Substitutions in a nanobody designed against Cmr5

The target was the CRISPR type III-B/RAMP module-associated protein Cmr5 from Thermoanaerobacteraceae.

Target sequence: MSDRESIKTTANDRAKFAYECVKKVCENQDEEFRKNYKSYSKKLMAMIKINGFGATLAFMKGSFQKKGGKAYKELYNNIDTWLKLRSCPVSSFYNNAEGRDMVEKVLSLESDSYRVITKEVMEFINWIRRFAEGMIMDD

Starting nanobody, numbered sequentially rather than by an antibody scheme: QLQLVESGGGLVQAGGSLRLSCTASGSVEFMGWFRQGPGKEREFVAYIVVTAGSTYYADSVKGRFTISRDNAKNTLYLQMNSLKSEDTAVYYCAADGRTDGSWLVWGKGTRVTVSS

Predicted complex (target, then binder):
Amino acid sequence: MSDRESIKTTANDRAKFAYECVKKVCENQDEEFRKNYKSYSKKLMAMIKINGFGATLAFMKGSFQKKGGKAYKELYNNIDTWLKLRSCPVSSFYNNAEGRDMVEKVLSLESDSYRVITKEVMEFINWIRRFAEGMIMDD
Amino acid sequence: QLQLVESGGGLVQAGGSLRLSCTASGSVEFMGWFRQGPGKEREFVAYIVVTAGSTYYADSVKGRFTISRDNAKNTLYLQMNSLKSEDTAVYYCAADGRTDGSWLVWGKGTRVTVSS
């Protein structure tokens, strides 16, 4: 597969999985869950840029049992699942990272791997946000 | 500032066809069509990812509608076939740029009315 076709295939798979994640959220009957998912997907980009990916994951996980936590858990699981898929460019080193949970794995990474995975997650979350903005209604 | 100009709406009989167009004034990473029927919430119709060329459709339009793009003209199309009364809506073009990707930019909409 040429470099151009490989790049196009990866971009397709990233956007395709993000679409399926958001479509599943749209099918959930809990309006508050859908609204929170949309809202939080917008916030994650800024949180990662300002606080870093590892700190953002720890915050999300710490929020699971709080009000709105179902939406943070869904987003957390969407990211974890994407990072495990073979179509994800970083899956080989993510799956081999130390730790059982995503936040543990990410915190175990050396600087270069941490930077690469952060970039991949930012690209994935940007597709989540784009699909969520259009597909999930606030009202 | 990115601007979207829509056209192609109108009155059509059930079973008929229409093609909607949307021209973007600047660089975009993906574009799509949404619609809002009378008394209904706005709903997703179709997306195209500009860089990848991949397309996505709502189940209600799959097989009947085709989204496409002319990259040279920076123009998005929606070919709507086998139209039903339930397709009556204001159709909105939306796009997102490559810079920060923070917000969808929306067109003003074009009305499609499907009469029985």

All structures and binding outcomes here were predicted by computation, and none was measured in an assay.

1. The first mutant carried V49W, at a binder valine that rested against target Trp127. Predicted affinity fell, so the starting design remained the current lead. The mutant could not be placed reliably on the target, but a plausible reason was that an indole needed more room than the space beside Trp127 offered.

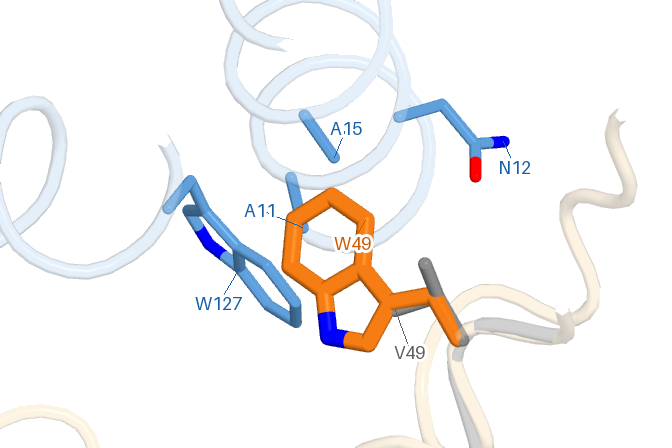
V49W, with the old side chain in gray, the new one in orange, and target Ala11, Asn12, Ala15 and Trp127 in blue. Throughout, dashed lines are the polar contacts of just the one model drawn; only those that persist from model to model count as bonds in the text.

2. V49I/S102D changed the same valine along with binder Ser102, which made a backbone hydrogen bond to target Arg129. Predicted affinity rose, and this mutant became the current lead. Ile49 still lay against Trp127, and Asp102 kept the hydrogen bond. The extra methyl group may have improved packing, or the acid may have suited the nearby arginine, but the pair did not separate those effects.

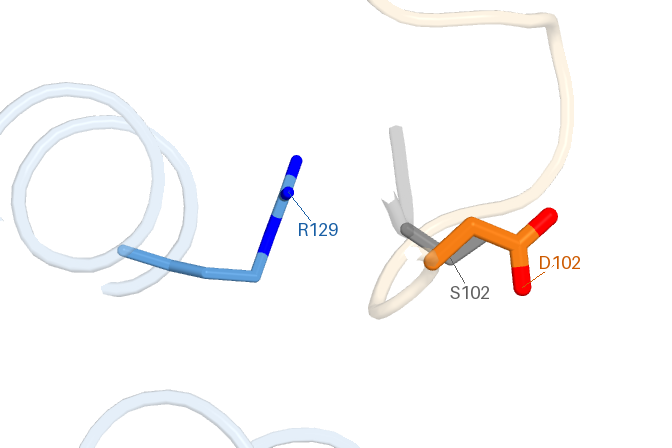
S102D beside target Arg129.

3. L104D replaced a binder leucine that packed against target Arg130 and Glu133 and formed a backbone hydrogen bond to Glu133. Predicted affinity was far lower than for the current lead. No dependable bound structure emerged. Aspartate probably gave up nonpolar contact with the stems of both target side chains while bringing a negative charge close to the glutamate.

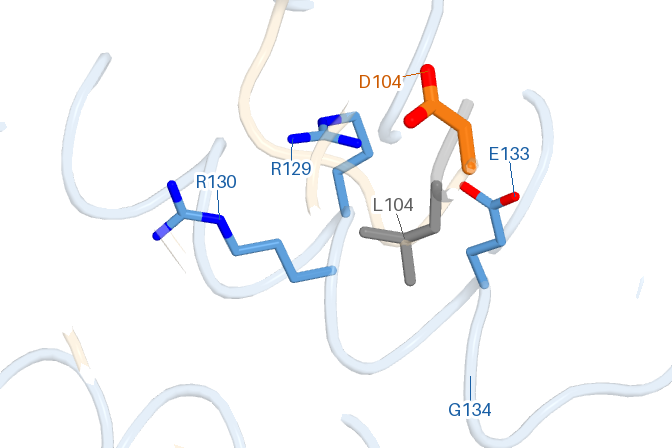
L104D with target Arg129, Arg130, Glu133 and Gly134.

4. T55S/L104K altered binder Thr55, which only grazed target Asn12, and the leucine lying on target Arg130 and Glu133. The mutant was expected to be a far weaker binder and was dropped. Its contacts were uncertain. Leu104 seemed the likelier loss, given its larger part in the interface, and any attraction between lysine and Glu133 may have been offset by neighboring Arg130.

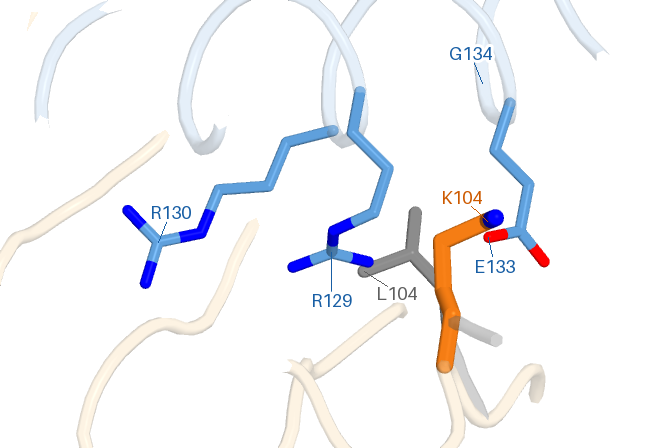
L104K with target Arg129, Arg130, Glu133 and Gly134.

5. D102K/L104K put lysines in place of binder Asp102, with its backbone hydrogen bond to target Arg129, and Leu104, which sat on target Arg130 and Glu133. Predicted affinity fell steeply, leaving the current lead in place. The binding geometry was unresolved, though two new positive charges near two target arginines could have added repulsion to the loss of leucine packing.

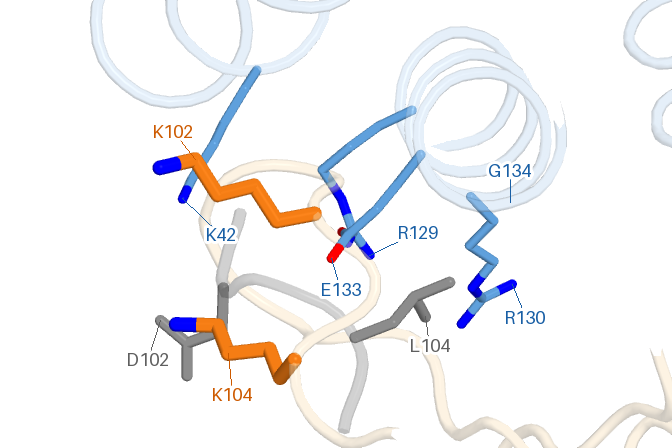
D102K/L104K with target Lys42, Arg129, Arg130 and Glu133.

6. E29W replaced binder Glu29, which had formed a salt bridge with target Arg130 in the starting design but only brushed it in the current lead. This mutant had far lower predicted affinity, and its position on the target was unclear. So light a contact did not explain so large a drop. The acid may have supplied longer-range attraction, or tryptophan may have disturbed the binder's loop.

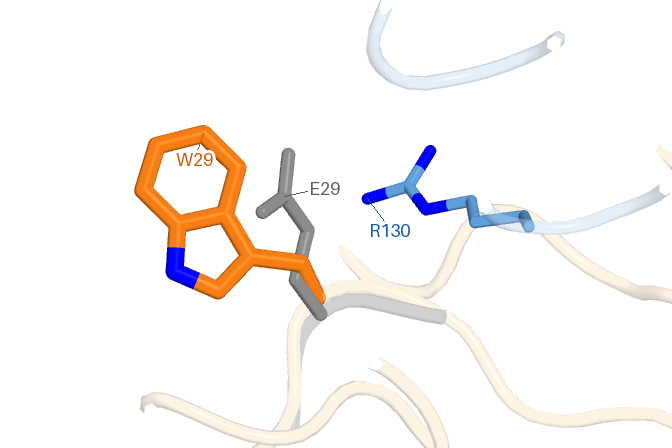
E29W beside target Arg130.

7. F30W/Y56E changed two binder aromatics: Phe30, which leaned on target Trp127 and Arg130, and Tyr56, which lay along target Lys16 and Tyr19. Predicted affinity was lower, and neither substitution was kept. The new contacts could not be trusted. Tryptophan may have been too bulky at position 30, while glutamate, although complementary to a lysine in charge, lacked the flat packing surface of tyrosine.

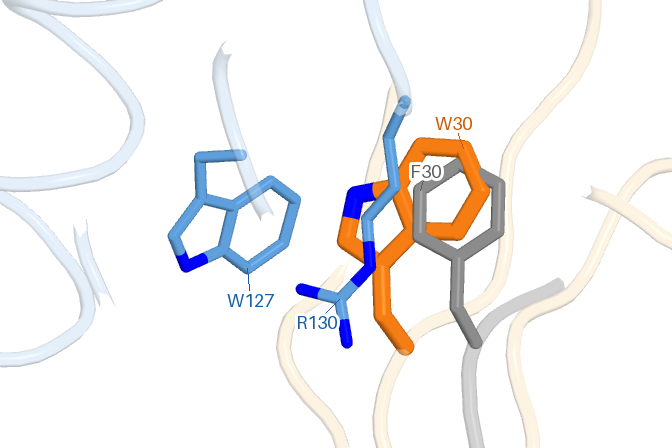
F30W with target Trp127 and Arg130.

8. Y47H/G101K involved binder Tyr47, nestled against target Ala15, Trp127 and Phe131, and Gly101, in marginal contact with target Lys42, Met45, Asn126 and Arg129. Predicted affinity fell far below that of the current lead, and the model gave no clear binding arrangement. A smaller, more polar ring may have covered the hydrophobic patch poorly, and lysine may have been repelled by the basic residues around position 101.

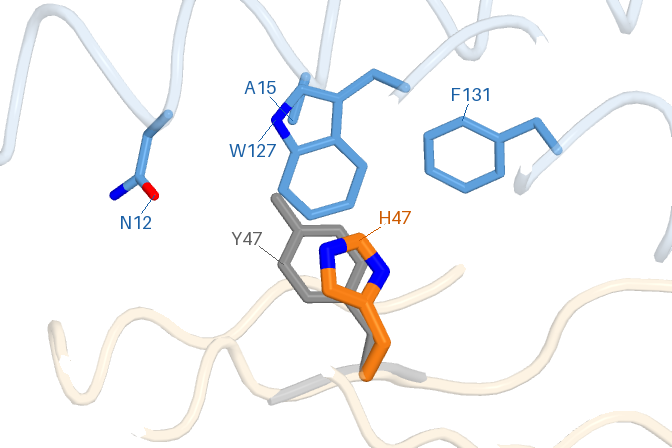
Y47H with target Asn12, Ala15, Trp127 and Phe131.

9. F30E/I49L changed two binder residues that both touched target Trp127, with Phe30 also reaching target Arg130. The result was expected to be a much weaker binder and was set aside. Without a credible complex, the cause remained an inference. Trading a phenyl ring for a carboxylate beside Trp127 looked more disruptive than moving a methyl branch, although leucine was never tested alone.

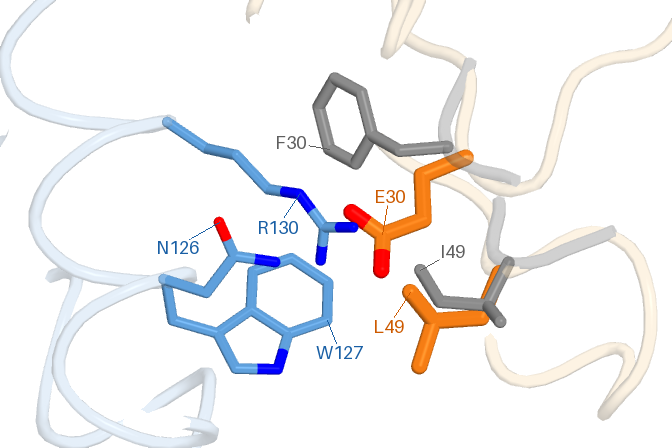
F30E/I49L with target Asn126, Trp127 and Arg130.

10. F30R/L104I replaced the binder phenylalanine on target Trp127 and Arg130 and the leucine on target Arg130 and Glu133. Predicted affinity was much lower, so the current lead stood. The mutant's placement was doubtful. An arginine facing Arg130 could have been repelled, and the beta branch of isoleucine could have altered the fit near the backbone hydrogen bond. Either or both might have been responsible.

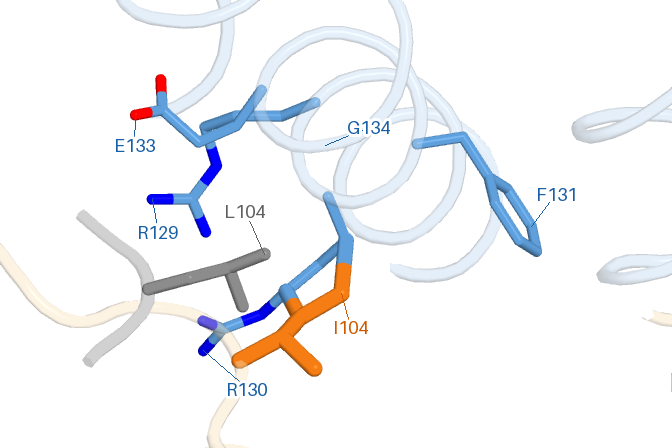
L104I with target Arg129, Arg130, Phe131, Glu133 and Gly134.

11. G101Y/W103Y changed binder Gly101, which skimmed target Lys42, Met45, Asn126 and Arg129, and Trp103, which packed against target Lys38, Lys42 and Glu133. Predicted affinity rose sharply, and both substitutions joined V49I/S102D in the current lead. In this model Tyr101 had no consistent partner on the target, and Tyr103 only grazed Arg129 and Glu133, so the contacts did not explain the gain. Replacing a flexible glycine may have steadied the loop, or the smaller ring at 103 may have let it settle better.

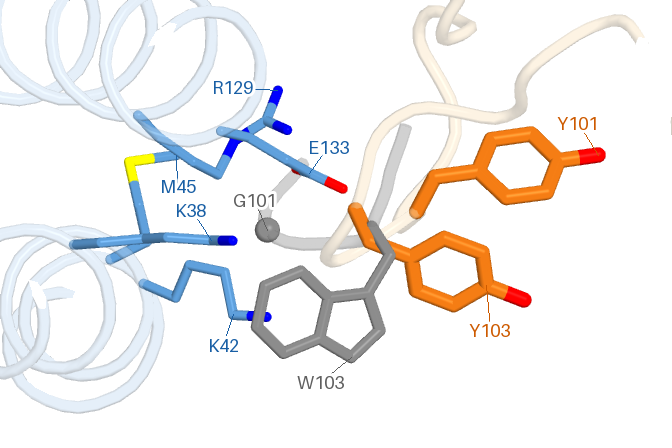
G101Y/W103Y with target Lys38, Lys42, Met45, Arg129 and Glu133.

12. D96V/Y103D replaced binder Asp96, which formed salt bridges with target Arg129 and Arg130, and Tyr103, in light contact with target Arg129 and Glu133. Compared with the current lead, predicted affinity was far lower, and the pair was discarded. No reliable contacts could be read. Valine could not pair with the arginines, which was the likeliest cost, and an acid at 103 may also have been unwelcome near Glu133.

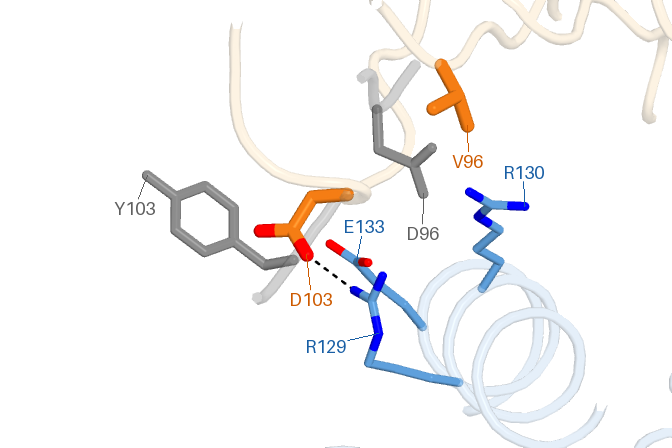
D96V/Y103D with target Arg129, Arg130 and Glu133.

13. F30M/Y47W altered binder Phe30, on target Trp127 and Arg130, and Tyr47, on target Ala15, Trp127 and Phe131. A large fall in predicted affinity left the current lead unchanged, and the bound orientation was poorly defined. Both replacements were hydrophobic, which suggested that shape mattered here too: methionine lacked a rigid flat face, and tryptophan may have overfilled the tyrosine's site.

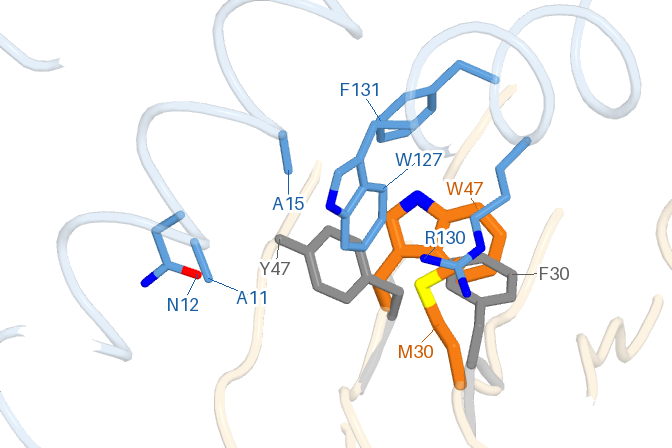
F30M/Y47W with target Ala15, Trp127, Arg130 and Phe131.

14. A52D/L104K combined a change at binder Ala52, which just reached target Lys8, with one at Leu104, still against target Arg130 and Glu133. This mutant was expected to be a far weaker binder and was not retained. It yielded no convincing complex. Lysine at 104 had now fared badly alongside three different substitutions, which pointed to it as the common cause without isolating it.

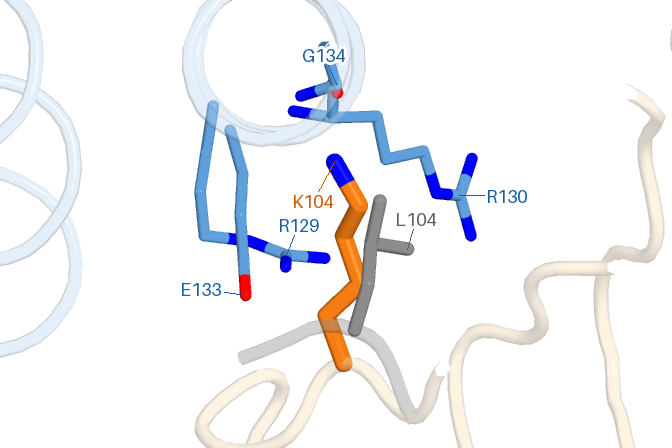
L104K near target Arg129, Arg130, Glu133 and Gly134.

15. D102S restored the starting serine at a binder position that by now only brushed target Lys42, Arg129 and Glu133. Predicted affinity was higher, and the mutant became the current lead. Serine made the same light contacts, so these offered no explanation. A neutral residue may have sat more comfortably near Glu133 in the altered loop. The result also hinted that V49I had driven the gain in mutant 2, although the neighbors of position 102 had since changed.

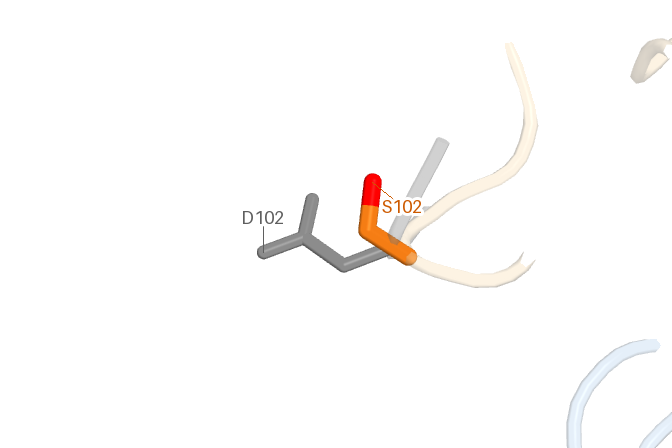
D102S in the binder, with no target residue close enough to be drawn.

16. S102K/L104D replaced that serine, at the fringe of target Lys42, Arg129 and Glu133, and the binder leucine against target Arg130 and Glu133. Predicted affinity fell heavily, and neither substitution went forward. The modelled complex was too uncertain to interpret. L104D alone had been very costly in an earlier background and could have accounted for the drop, leaving the lysine's effect unknown.

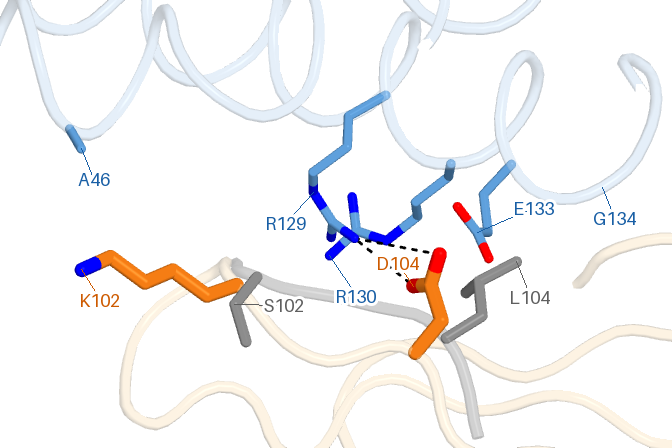
S102K/L104D with target Ala46, Arg129, Arg130, Glu133 and Gly134.

17. S54A/D96P changed binder Ser54, which lightly touched target Asn12, and Asp96, the salt-bridge partner of target Arg129 and Arg130. Predicted affinity was much lower than for the current lead, and no binding mode could be assigned with confidence. As in mutant 12, losing the carboxylate at 96 was the probable cause, and proline may also have distorted the backbone.

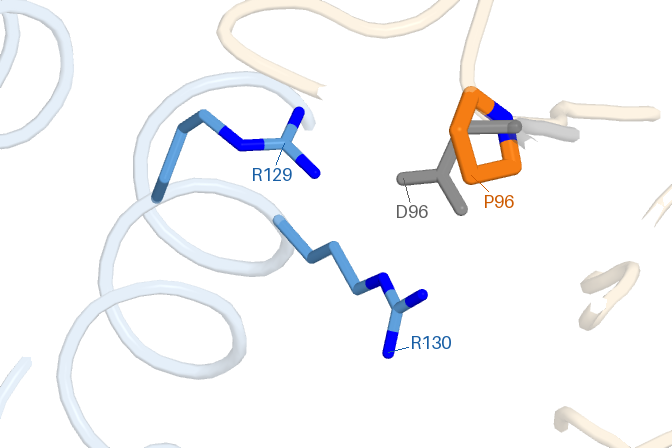
D96P with target Arg129 and Arg130.

The best design overall was mutant 15, which differed from the start by V49I/G101Y/W103Y and had far higher predicted affinity.

Final sequence: QLQLVESGGGLVQAGGSLRLSCTASGSVEFMGWFRQGPGKEREFVAYIIVTAGSTYYADSVKGRFTISRDNAKNTLYLQMNSLKSEDTAVYYCAADGRTDYSYLVWGKGTRVTVSS

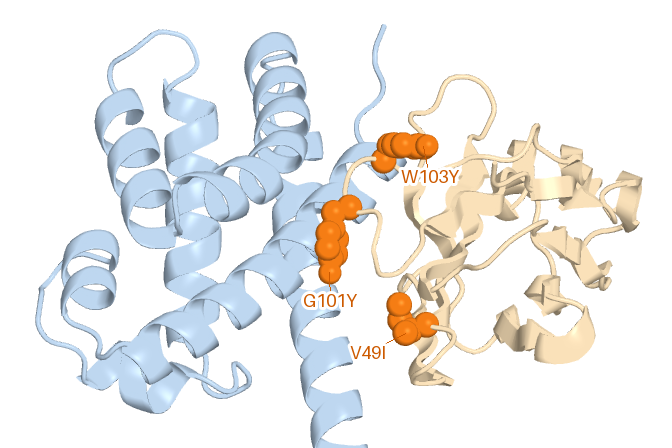
The whole final complex, with the target in pale blue, the binder in pale orange and the V49I/G101Y/W103Y side chains as orange spheres.

Its interface was modelled with confidence, on a mostly helical face of Cmr5. The predictions favored closely fitted hydrophobic side chains around target Trp127: phenylalanine at binder position 30, tyrosine at 47 and a compact branched residue such as isoleucine at 49. Binder Phe44 and Tyr56 extended the aromatic contact to target Tyr19. Binder Phe34, Gln36, Arg42 and Trp106 covered the target stretch from Glu133 to Met137, although these, like Phe44, were never varied.

Around target Arg129, Arg130 and Glu133, the predictions favored aspartate at binder position 96 to bridge both arginines, and leucine at 104 for packing beside its backbone hydrogen bond. Between them, the best loop had a small neutral serine at 102 and tyrosines at 101 and 103, which were introduced only as a pair. In the final model, Tyr101 rested on target Met45 and Asn126 and made a backbone hydrogen bond to Arg129.

The clearest things to avoid in the binder were tryptophan at 29 or 49 and aspartate at 104, each of which lowered predicted affinity alone. The paired substitutions also argued, less directly, against lysine at 104, removing the acid at 96, and changing the shape or polarity of the rings at 30 and 47.